# Reading an antibody interface on a HIT family protein

The starting design is an antibody Fv modelled against a HIT family protein from Bacillota, with loops from both chains gripping the target's N-terminal stretch. All structures and binding effects here are computed, and none is measured.

Target: PYFVKELETGYVVIGDYQYFKGYTLFLAKEHVTELHHMENPVKFRFLEEMSLVQEAVAKAFEAEKMNIELLGNGDAHAHWHLFPR

Starting design: VH: EVQLVESGGGLVQPDGSLRLSCAVSGYTYSYMSRDNWIRQTPGKGLEWVASVGSGGGTAYNPSVKGRITISRDGSKNTFYLQMNSLRAEDTAVYYCAKWYVQVPSLLKEVWGQGTLVTVSS VL: DIQLTQSPSSLSASVGDRVTITCRASKSLYLVFNDLLNWYQQKPGRAPKLLIYAADTLQSGVPSRFSGSGSGTDFTLTISSLQPEDFATYYCQQVYDSPLTFGQGTKVEIK

Backbone model:
């Protein structure tokens, strides 16, 4: 399955199920490279929304474990990788 | 601006083989993408055939599994559909399509113009 | 495989009319936050064009007279005020599970 959903602080992207079933990106709307560059109100909402997204993904894919990473993979824009296991 | 152009279609005998190519231009980095082949006939409408993700994972419609292979050459910005053991029911217009994710426009989906494959004696 | 059944198969309407097209899925398409259903427009001789994804989200550059609604198994594409350029065939597509499947299409003709 794949889809895109806009939340208050970021965009949820769920990608290819053949890869890592339920692999999800949560992309910040703020054009920043690091969490600590965000103002606290936005940063805390971003973290809250990431937490809600990972819980929803874990439930939908019946994950036993969620691996969660904030990576700067050659694209500096802040984004989370969520891997249901 | 991302553009996709199919090539390699044409007339082929039953049990023959054909390789379709999709040349991608104007494409740069995206967070996540998938390359697809979709075919269309008046009788069956639109039918998804195969896809390959940006990390290499492939998927196939069961109706073509074992006879058709999707592949990608990242160095040439091109992806392919290798079709073997062709049958009359494989006659269709074949489209290549790419969906990809970029901020702020988020989800983009681009299709080629289509190439006709005719399987006939 | 998930079957998608569109209704009606064809319709004729006048410029300015409100048009609705339905798509019924053989199982729920809801996953995480959204129903995983897309709507496409295809004009003769052209490739399909994505109008709506995630059941209700309008693709960039698509006129606001197009909208999508519905959830679970029942979905609707609405054109609020039909324009001459809207004559086309419309398809729904599910992206919930492999193989990805399309509805059979609905042809919209302008009177």
């Amino acid at each position: 399955p794949y889809f895109v959903k806009e939340l208050e602080t970021g965009y949820v992207v769920i990608g290819d199920y053949q890869y890592f079933k339920g692999y999800t990106l949560f992309l910040a709307k703020e054009h920043v490279t690091e969490l600590h560059h965000m103002e606290n109100p936005v940063k805390f909402r971003f973290l809250e929304e990431m937490s809600l997204v990972q819980e929803a993904v874990a439930k939908a894919f019946e994950a036993e474990k969620m691996n969660i990473e904030l990576l700067g993979n050659g694209d500096a824009h802040a984004h989370w990788h969520l891997f249901p296991r | 601006e991302v553009q996709l152009v199919e090539s390699g279609g044409g007339l082929v005998q039953p049990d023959g083989s054909l390789r379709l190519s999709c040349a991608v231009s104007g494409y740069t980095y995206s967070y996540m993408s998938r390359d697809n082949w979709i075919r269309q006939t008046p009788g069956k409408g639109l039918e998804w055939v195969a896809s390959v993700g940006s990390g290499g994972g492939t998927a196939y419609n069961p109706s073509v599994k074992g006879r058709i292979t999707i592949s990608r050459d990242g160095s040439k910005n091109t992806f392919y559909l290798q079709m073997n053991s062709l049958r009359a029911e494989d006659t269709a217009v074949y489209y290549c399509a790419k969906w990809y994710v970029q901020v702020p426009s988020l989800l983009k989906e681009v299709w080629g113009q289509g190439t006709l494959v005719t399987v006939s004696s | 495989d998930i079957q998608l059944t569109q209704s009606p198969s064809s319709l004729s309407a006048s410029v300015g009319d409100r048009v609705t097209i339905t798509c019924r899925a053989s199982k729920s398409l809801y996953l995480v936050f959204n129903d995983l259903l897309n709507w496409y427009q295809q004009k003769p001789g052209r490739a399909p064009k994505l109008l709506i994804y995630a059941a209700d989200t309008l693709q960039s550059g698509v006129p606001s007279r197009f909208s999508g609604s519905g959830s679970g198994t029942d979905f609707t594409l609405t054109i609020s005020s039909l324009q001459p350029e809207d004559f086309a065939t419309y398809y729904c597509q599910q992206v919930y599970d492999s193989p990805l499947t399309f509805g059979q299409g609905t042809k919209v003709e302008i009177k």

H: and L: mark the binder's heavy and light chains, each numbered sequentially; unprefixed residues belong to the target. CDR-H1 lies across the target's strands, while CDR-L1 sits between the strands and a helix. Each mutant is made from the baseline, the best design so far.

## The helix face and CDR-H1

Problem: L:Phe33 rests against Phe3, Lys5, Val12, Val53 and Ala56; H:Ala59 and H:Glu109 have no steady contacts. Would H:Ala59→Asn + H:Glu109→Met + L:Phe33→Tyr be predicted to bind less well than the baseline?

Solution: Yes, less well, and its placement is uncertain. The added hydroxyl may suit this largely nonpolar patch poorly, though the mutations are not separated.

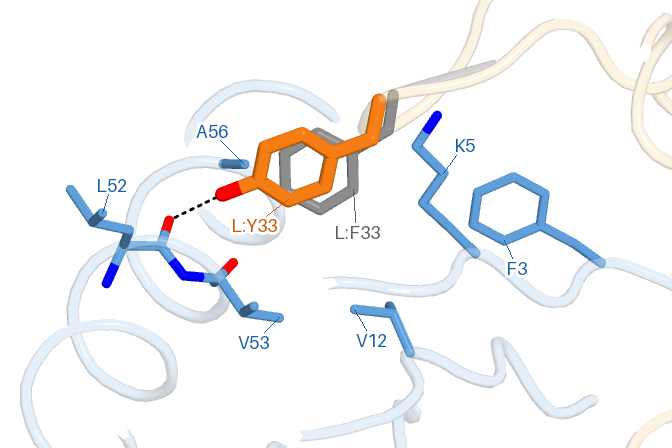
L:Phe33→Tyr near Phe3, Val53 and Ala56, with old side chains gray, new ones orange and target residues blue. These views use one predicted model apiece and draw its polar contacts as dashes; some don't hold up in repeat predictions, and the text doesn't count them.

Problem: H:Met32 lies on Val13, Tyr23 and Leu25, while H:Ala59 is free. Does H:Met32→Tyr + H:Ala59→Tyr make a better predicted binder?

Solution: No, it is about the same, so the baseline stays. H:Tyr32 keeps Val13 and Leu25 but loses Tyr23; H:Tyr59 hydrogen-bonds to the backbone of Asp16 and Tyr17. Gain and loss may cancel.

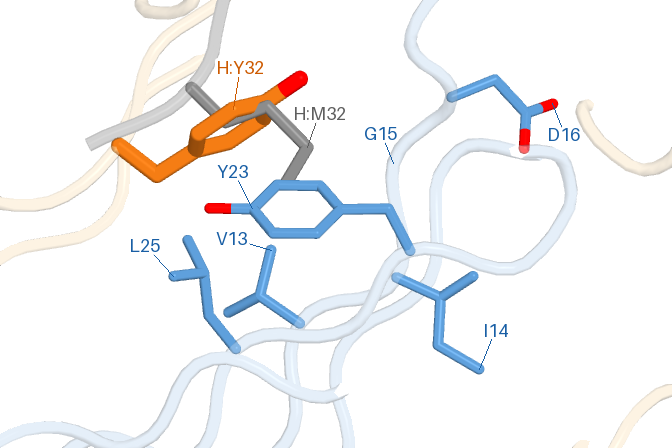
H:Met32→Tyr near Val13, Tyr23 and Leu25.

Problem: H:Tyr31 contacts Leu27, His77 and His79 and hydrogen-bonds to Asp75. L:Tyr53 grazes Val4, and L:Leu100 has no steady partner. State how H:Tyr31→Met + L:Tyr53→Val + L:Leu100→Trp alters the predicted interaction.

Solution: It is greatly diminished, with no reliable pose. Methionine lacks both the ring and the hydroxyl that bonds to Asp75, a plausible contributor.

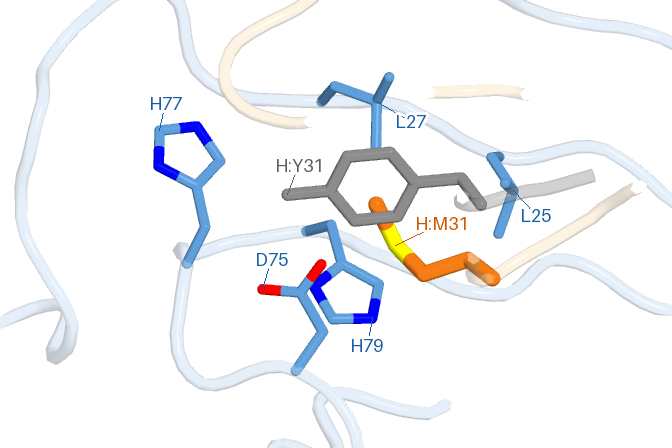
H:Tyr31→Met near Leu27, Asp75 and His79.

Problem: L:Val95 sits against Tyr2, with a hydrogen bond between their backbones; H:Gly55 makes no lasting contact. Does H:Gly55→Leu + L:Val95→Trp undermine the baseline's predicted binding?

Solution: Yes, severely, and no clear docking emerges. Tryptophan may be too bulky beside the target's N-terminus.

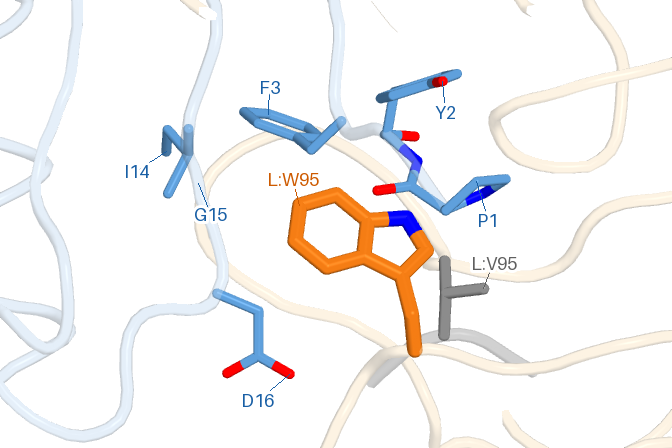
L:Val95→Trp near Pro1, Tyr2 and Phe3.

Problem: H:Arg34 forms a salt bridge with Asp16, L:Phe33 spans strand and helix, and L:Asn34 touches Phe3. Does H:Arg34→Met + L:Phe33→Leu + L:Asn34→Asp improve predicted binding?

Solution: No, it is roughly neutral and is not kept. H:Met34 trades the bridge for contact with Tyr2 and Tyr17, and L:Leu33 only brushes its patch. A new salt bridge from L:Asp34 to Lys5 may compensate.

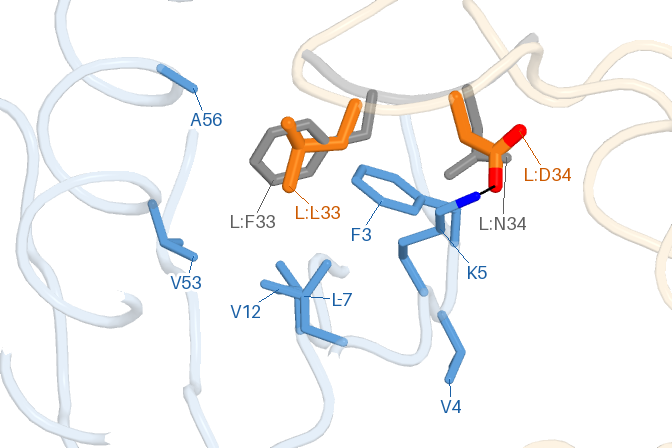
L:Phe33→Leu + L:Asn34→Asp near Phe3, Lys5 and Val53.

Problem: H:Tyr31 bonds to Asp75, L:Phe33 covers Val12 and Val53, and H:Gly53 has no steady partner. Is a colleague right to expect poorer binding from H:Tyr31→Trp + H:Gly53→Trp + L:Phe33→Asn?

Solution: Yes, predicted binding is far poorer, and the pose is unresolved. Polar asparagine on a greasy patch, or crowding by either tryptophan, could be responsible.

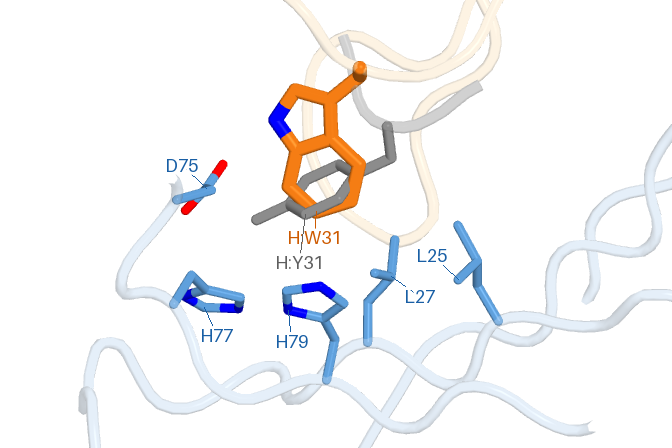
H:Tyr31→Trp, laid onto the baseline pose, near Leu27, Asp75 and His79.

## The N-terminus and the loop around Asp16

Problem: L:Leu36 nestles against Pro1 and Phe3, H:Gly56 skims Tyr19, and H:Ser54 is free. Would H:Ser54→Arg + H:Gly56→Asp + L:Leu36→Phe be predicted to bind less well?

Solution: Yes, less well, with no dependable placement. A rigid ring may fit less neatly than leucine, although the two new charges could also matter.

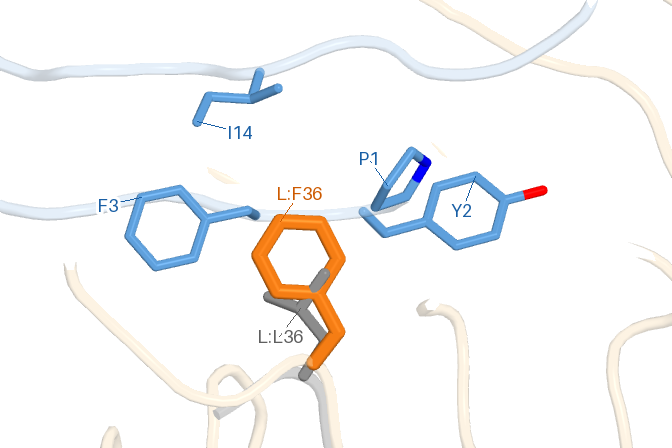
L:Leu36→Phe near Pro1 and Phe3.

Problem: H:Leu106 covers Val4 and Tyr11, H:Leu107 grazes Val4, and L:Leu36 meets Pro1 and Phe3. Does H:Leu106→Ser + H:Leu107→Ile + L:Leu36→His make a better predicted binder?

Solution: No, a worse one, whose position is unclear. Two leucines become polar, probably giving up hydrophobic contact.

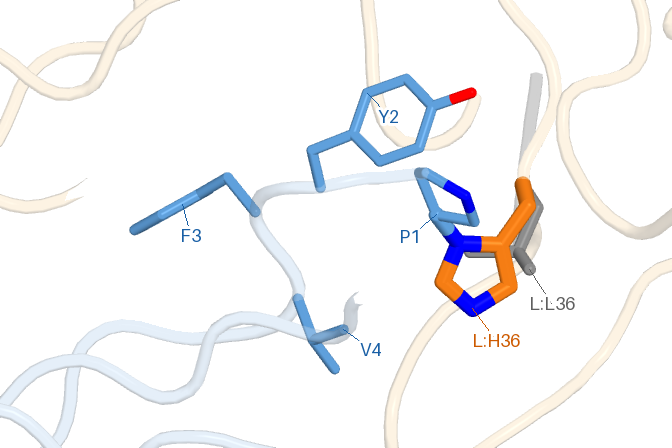
L:Leu36→His near Pro1 and Phe3.

Problem: L:Asn34 touches Phe3, while H:Gly56 and L:Tyr53 lightly meet Tyr19 and Val4, respectively. State how H:Gly56→Trp + L:Asn34→Val + L:Tyr53→Ile alters the predicted interaction.

Solution: It is sharply diminished, and the complex is poorly defined. H:Gly56 may leave no room for a side chain, but this mutant cannot single it out.

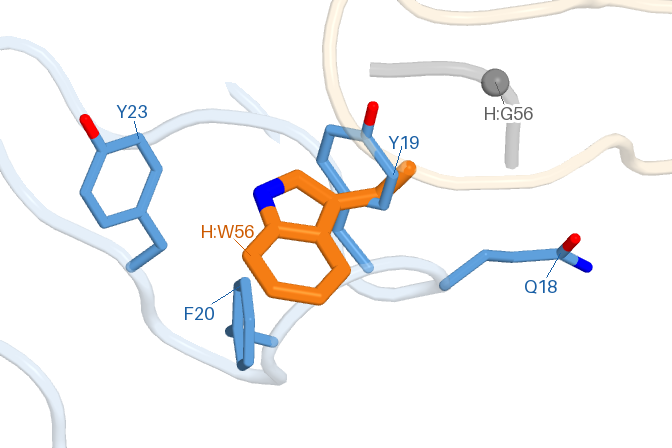
H:Gly56→Trp, laid onto the baseline pose, near Gln18 and Tyr19.

Problem: H:Met32 lies on Val13, Tyr23 and Leu25, H:Arg34 pairs with Asp16, and L:Val95 holds Tyr2. Does H:Met32→Phe + H:Arg34→Trp + L:Val95→Phe undermine predicted binding?

Solution: Yes, and no trustworthy pose remains. An earlier mutant tolerated a ring at H:32, and another the loss of the salt bridge, so bulk at H:34 or L:95 is the likelier cause.

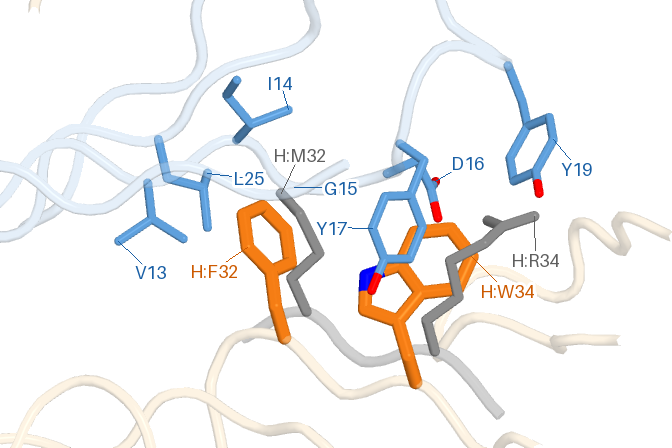
H:Met32→Phe + H:Arg34→Trp near Val13, Asp16 and Tyr17.

Problem: Neither H:Gly53 nor L:Ser98 contacts the target steadily. Does H:Gly53→Asn + L:Ser98→Asp improve predicted binding?

Solution: Yes, and both mutations enter the baseline. H:Asn53 leans on Tyr17 and hydrogen-bonds to the Gln18 backbone, while L:Asp98 stays free. H:Thr58 gains hydrogen bonds to Tyr19, and L:Asp97 a salt bridge to Lys21. These polar links may outweigh contacts lost at Asp75, His77 and Phe3.

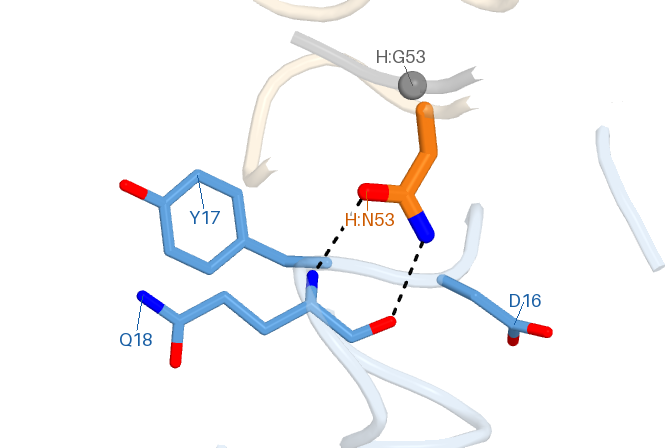
H:Gly53→Asn near Asp16, Tyr17 and Gln18.

## The helix end and CDR-H2

Problem: H:Trp99 touches Tyr2, L:Leu31 covers Pro1, Ala60 and Phe61, and H:Glu109 is free. Is a colleague right to expect poorer binding from H:Trp99→Leu + H:Glu109→Gln + L:Leu31→Val?

Solution: Yes, predicted binding is weaker. H:Leu99 reaches Pro1 and Tyr2, but the shorter L:Val31 keeps only Phe61, and the hydrogen bonds to Gln18 and Tyr19 vanish. These losses may outweigh added CDR-H1 contacts.

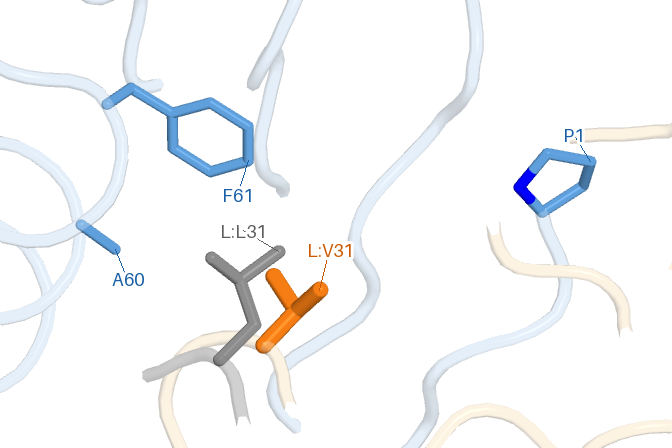
L:Leu31→Val near Pro1, Ala60 and Phe61.

Problem: H:Gly55 brushes Tyr17 and Gln18; H:Ser30 and H:Tyr100 lack steady contacts. Would H:Ser30→Ala + H:Gly55→Lys + H:Tyr100→Gly be predicted to bind less well?

Solution: No, it is predicted to bind better, and all three are kept. H:Lys55 settles against Asp16, plausibly helped by opposite charges; the other two remain free. H:Leu106 gains Glu6 and L:Tyr53 gains Val4, but the hydrogen bonds to Gln18 and Tyr19 go, so contacts explain the gain only partly.

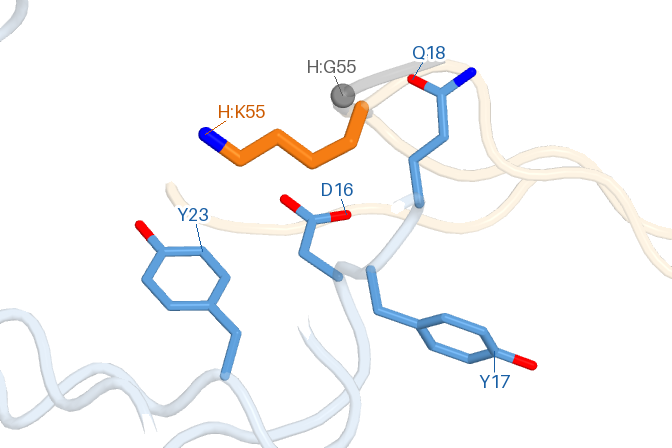
H:Gly55→Lys near Asp16, Tyr17 and Gln18.

## The strands beneath CDR-H1 and CDR-L1

Problem: H:Met32 now spans Val13 through Asp16, Tyr23 and Leu25; L:Leu31 touches Pro1 and Ala60. Does H:Met32→Tyr + L:Leu31→Asp make a better predicted binder?

Solution: No, a far worse one, without a settled pose. H:Tyr32 was tolerated earlier, so suspicion falls on placing a charge against nonpolar residues at L:31, though the baseline has since changed.

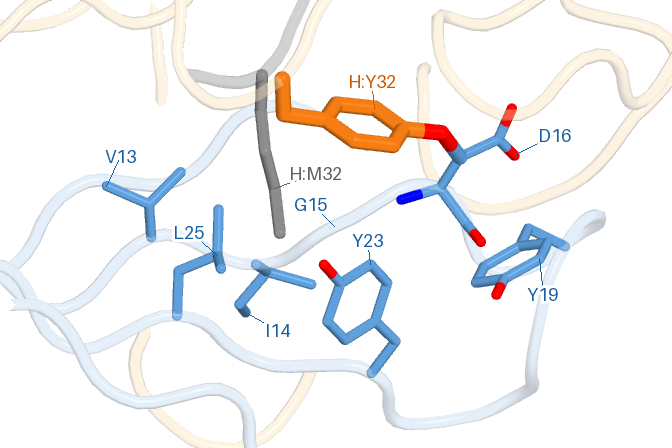
H:Met32→Tyr near Val13, Tyr23 and Leu25.

Problem: H:Met32 occupies the same site, H:Lys55 meets Asp16, and L:Val32 contacts Phe3, Ile14, Ala56 and Val57. State how H:Met32→Arg + H:Lys55→His + L:Val32→Tyr alters the predicted interaction.

Solution: It is heavily diminished, and the docking is uncertain. Arginine may bury a charge, histidine may attract Asp16 less, and tyrosine may overfill valine's space.

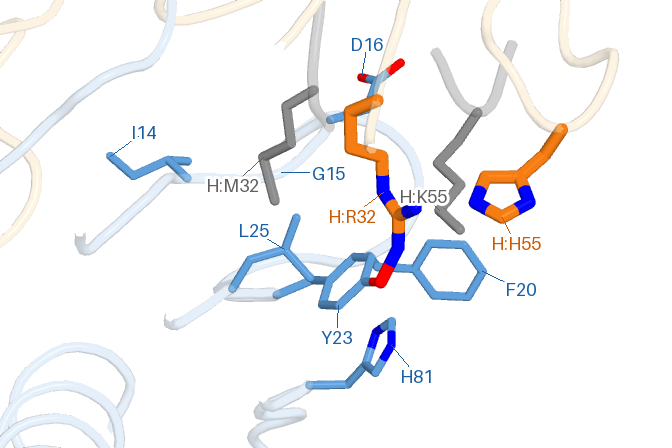
H:Met32→Arg + H:Lys55→His near Ile14, Asp16 and Leu25.

Problem: H:Arg34 now rests on Tyr2, L:Asn34 touches Phe3 and Lys5, and L:Val95 shares a backbone hydrogen bond with Tyr2. Does H:Arg34→Ser + L:Asn34→Met + L:Val95→Gly undermine predicted binding?

Solution: No, it builds on it, and all three are carried forward. The pose shifts, shedding some contacts, and L:Gly95 only grazes the target. H:Ser33 and H:Ser34 hydrogen-bond to Tyr2, H:Asn53 bonds to Asp16, and L:Met34 spreads over Phe3, Val4, Lys5, Val12 and Ile14. Smaller side chains may let Tyr2 reseat, while methionine reaches farther than asparagine or valine could.

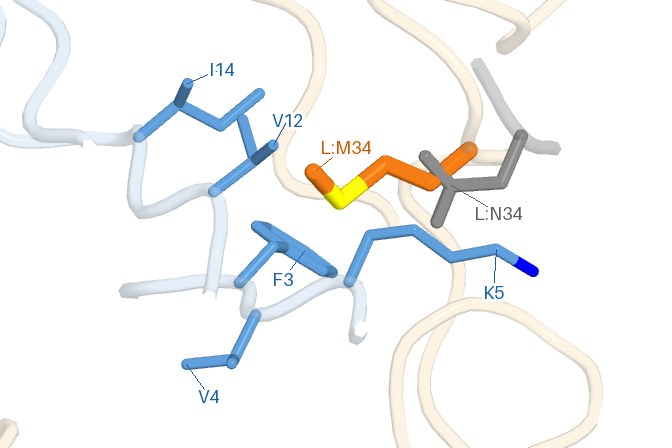
L:Asn34→Met near Phe3, Val12 and Ile14.

## What the target asks of a binder

That mutant is the overall best, with a confidently modelled interface and far better predicted binding than the start.

Final design: VH: EVQLVESGGGLVQPDGSLRLSCAVSGYTYAYMSSDNWIRQTPGKGLEWVASVNSKGGTAYNPSVKGRITISRDGSKNTFYLQMNSLRAEDTAVYYCAKWGVQVPSLLKEVWGQGTLVTVSS VL: DIQLTQSPSSLSASVGDRVTITCRASKSLYLVFMDLLNWYQQKPGRAPKLLIYAADTLQSGVPSRFSGSGSGTDFTLTISSLQPEDFATYYCQQGYDDPLTFGQGTKVEIK

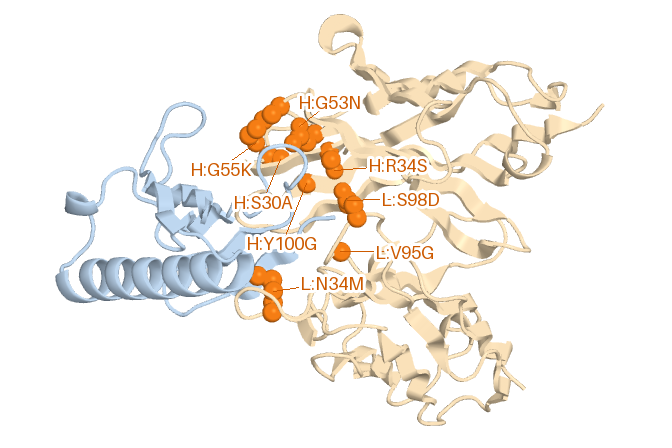
The final complex, target pale blue and binder pale orange, with side chains changed from the start as orange spheres.

Because mutations came in groups, individual roles are inferred. The predictions favor nonpolar side chains over the strands and helix: flexible methionines at H:32 and L:34, leucines at L:31, L:36 and H:106, valine at L:32 and phenylalanine at L:33.

They also favor polar partners beside that core: H:Tyr31 hydrogen-bonding to Asp75, and H:Asn53 and H:Lys55 meeting Asp16 with a hydrogen bond and a salt bridge. Around the N-terminus, they favor small residues at H:34 and L:95, with H:Trp99 against Pro1 and Tyr2.

They disfavor large rings at H:34, H:56 and L:95, replacing H:Tyr31, and polar or charged side chains at L:31, L:33, L:36 and H:106.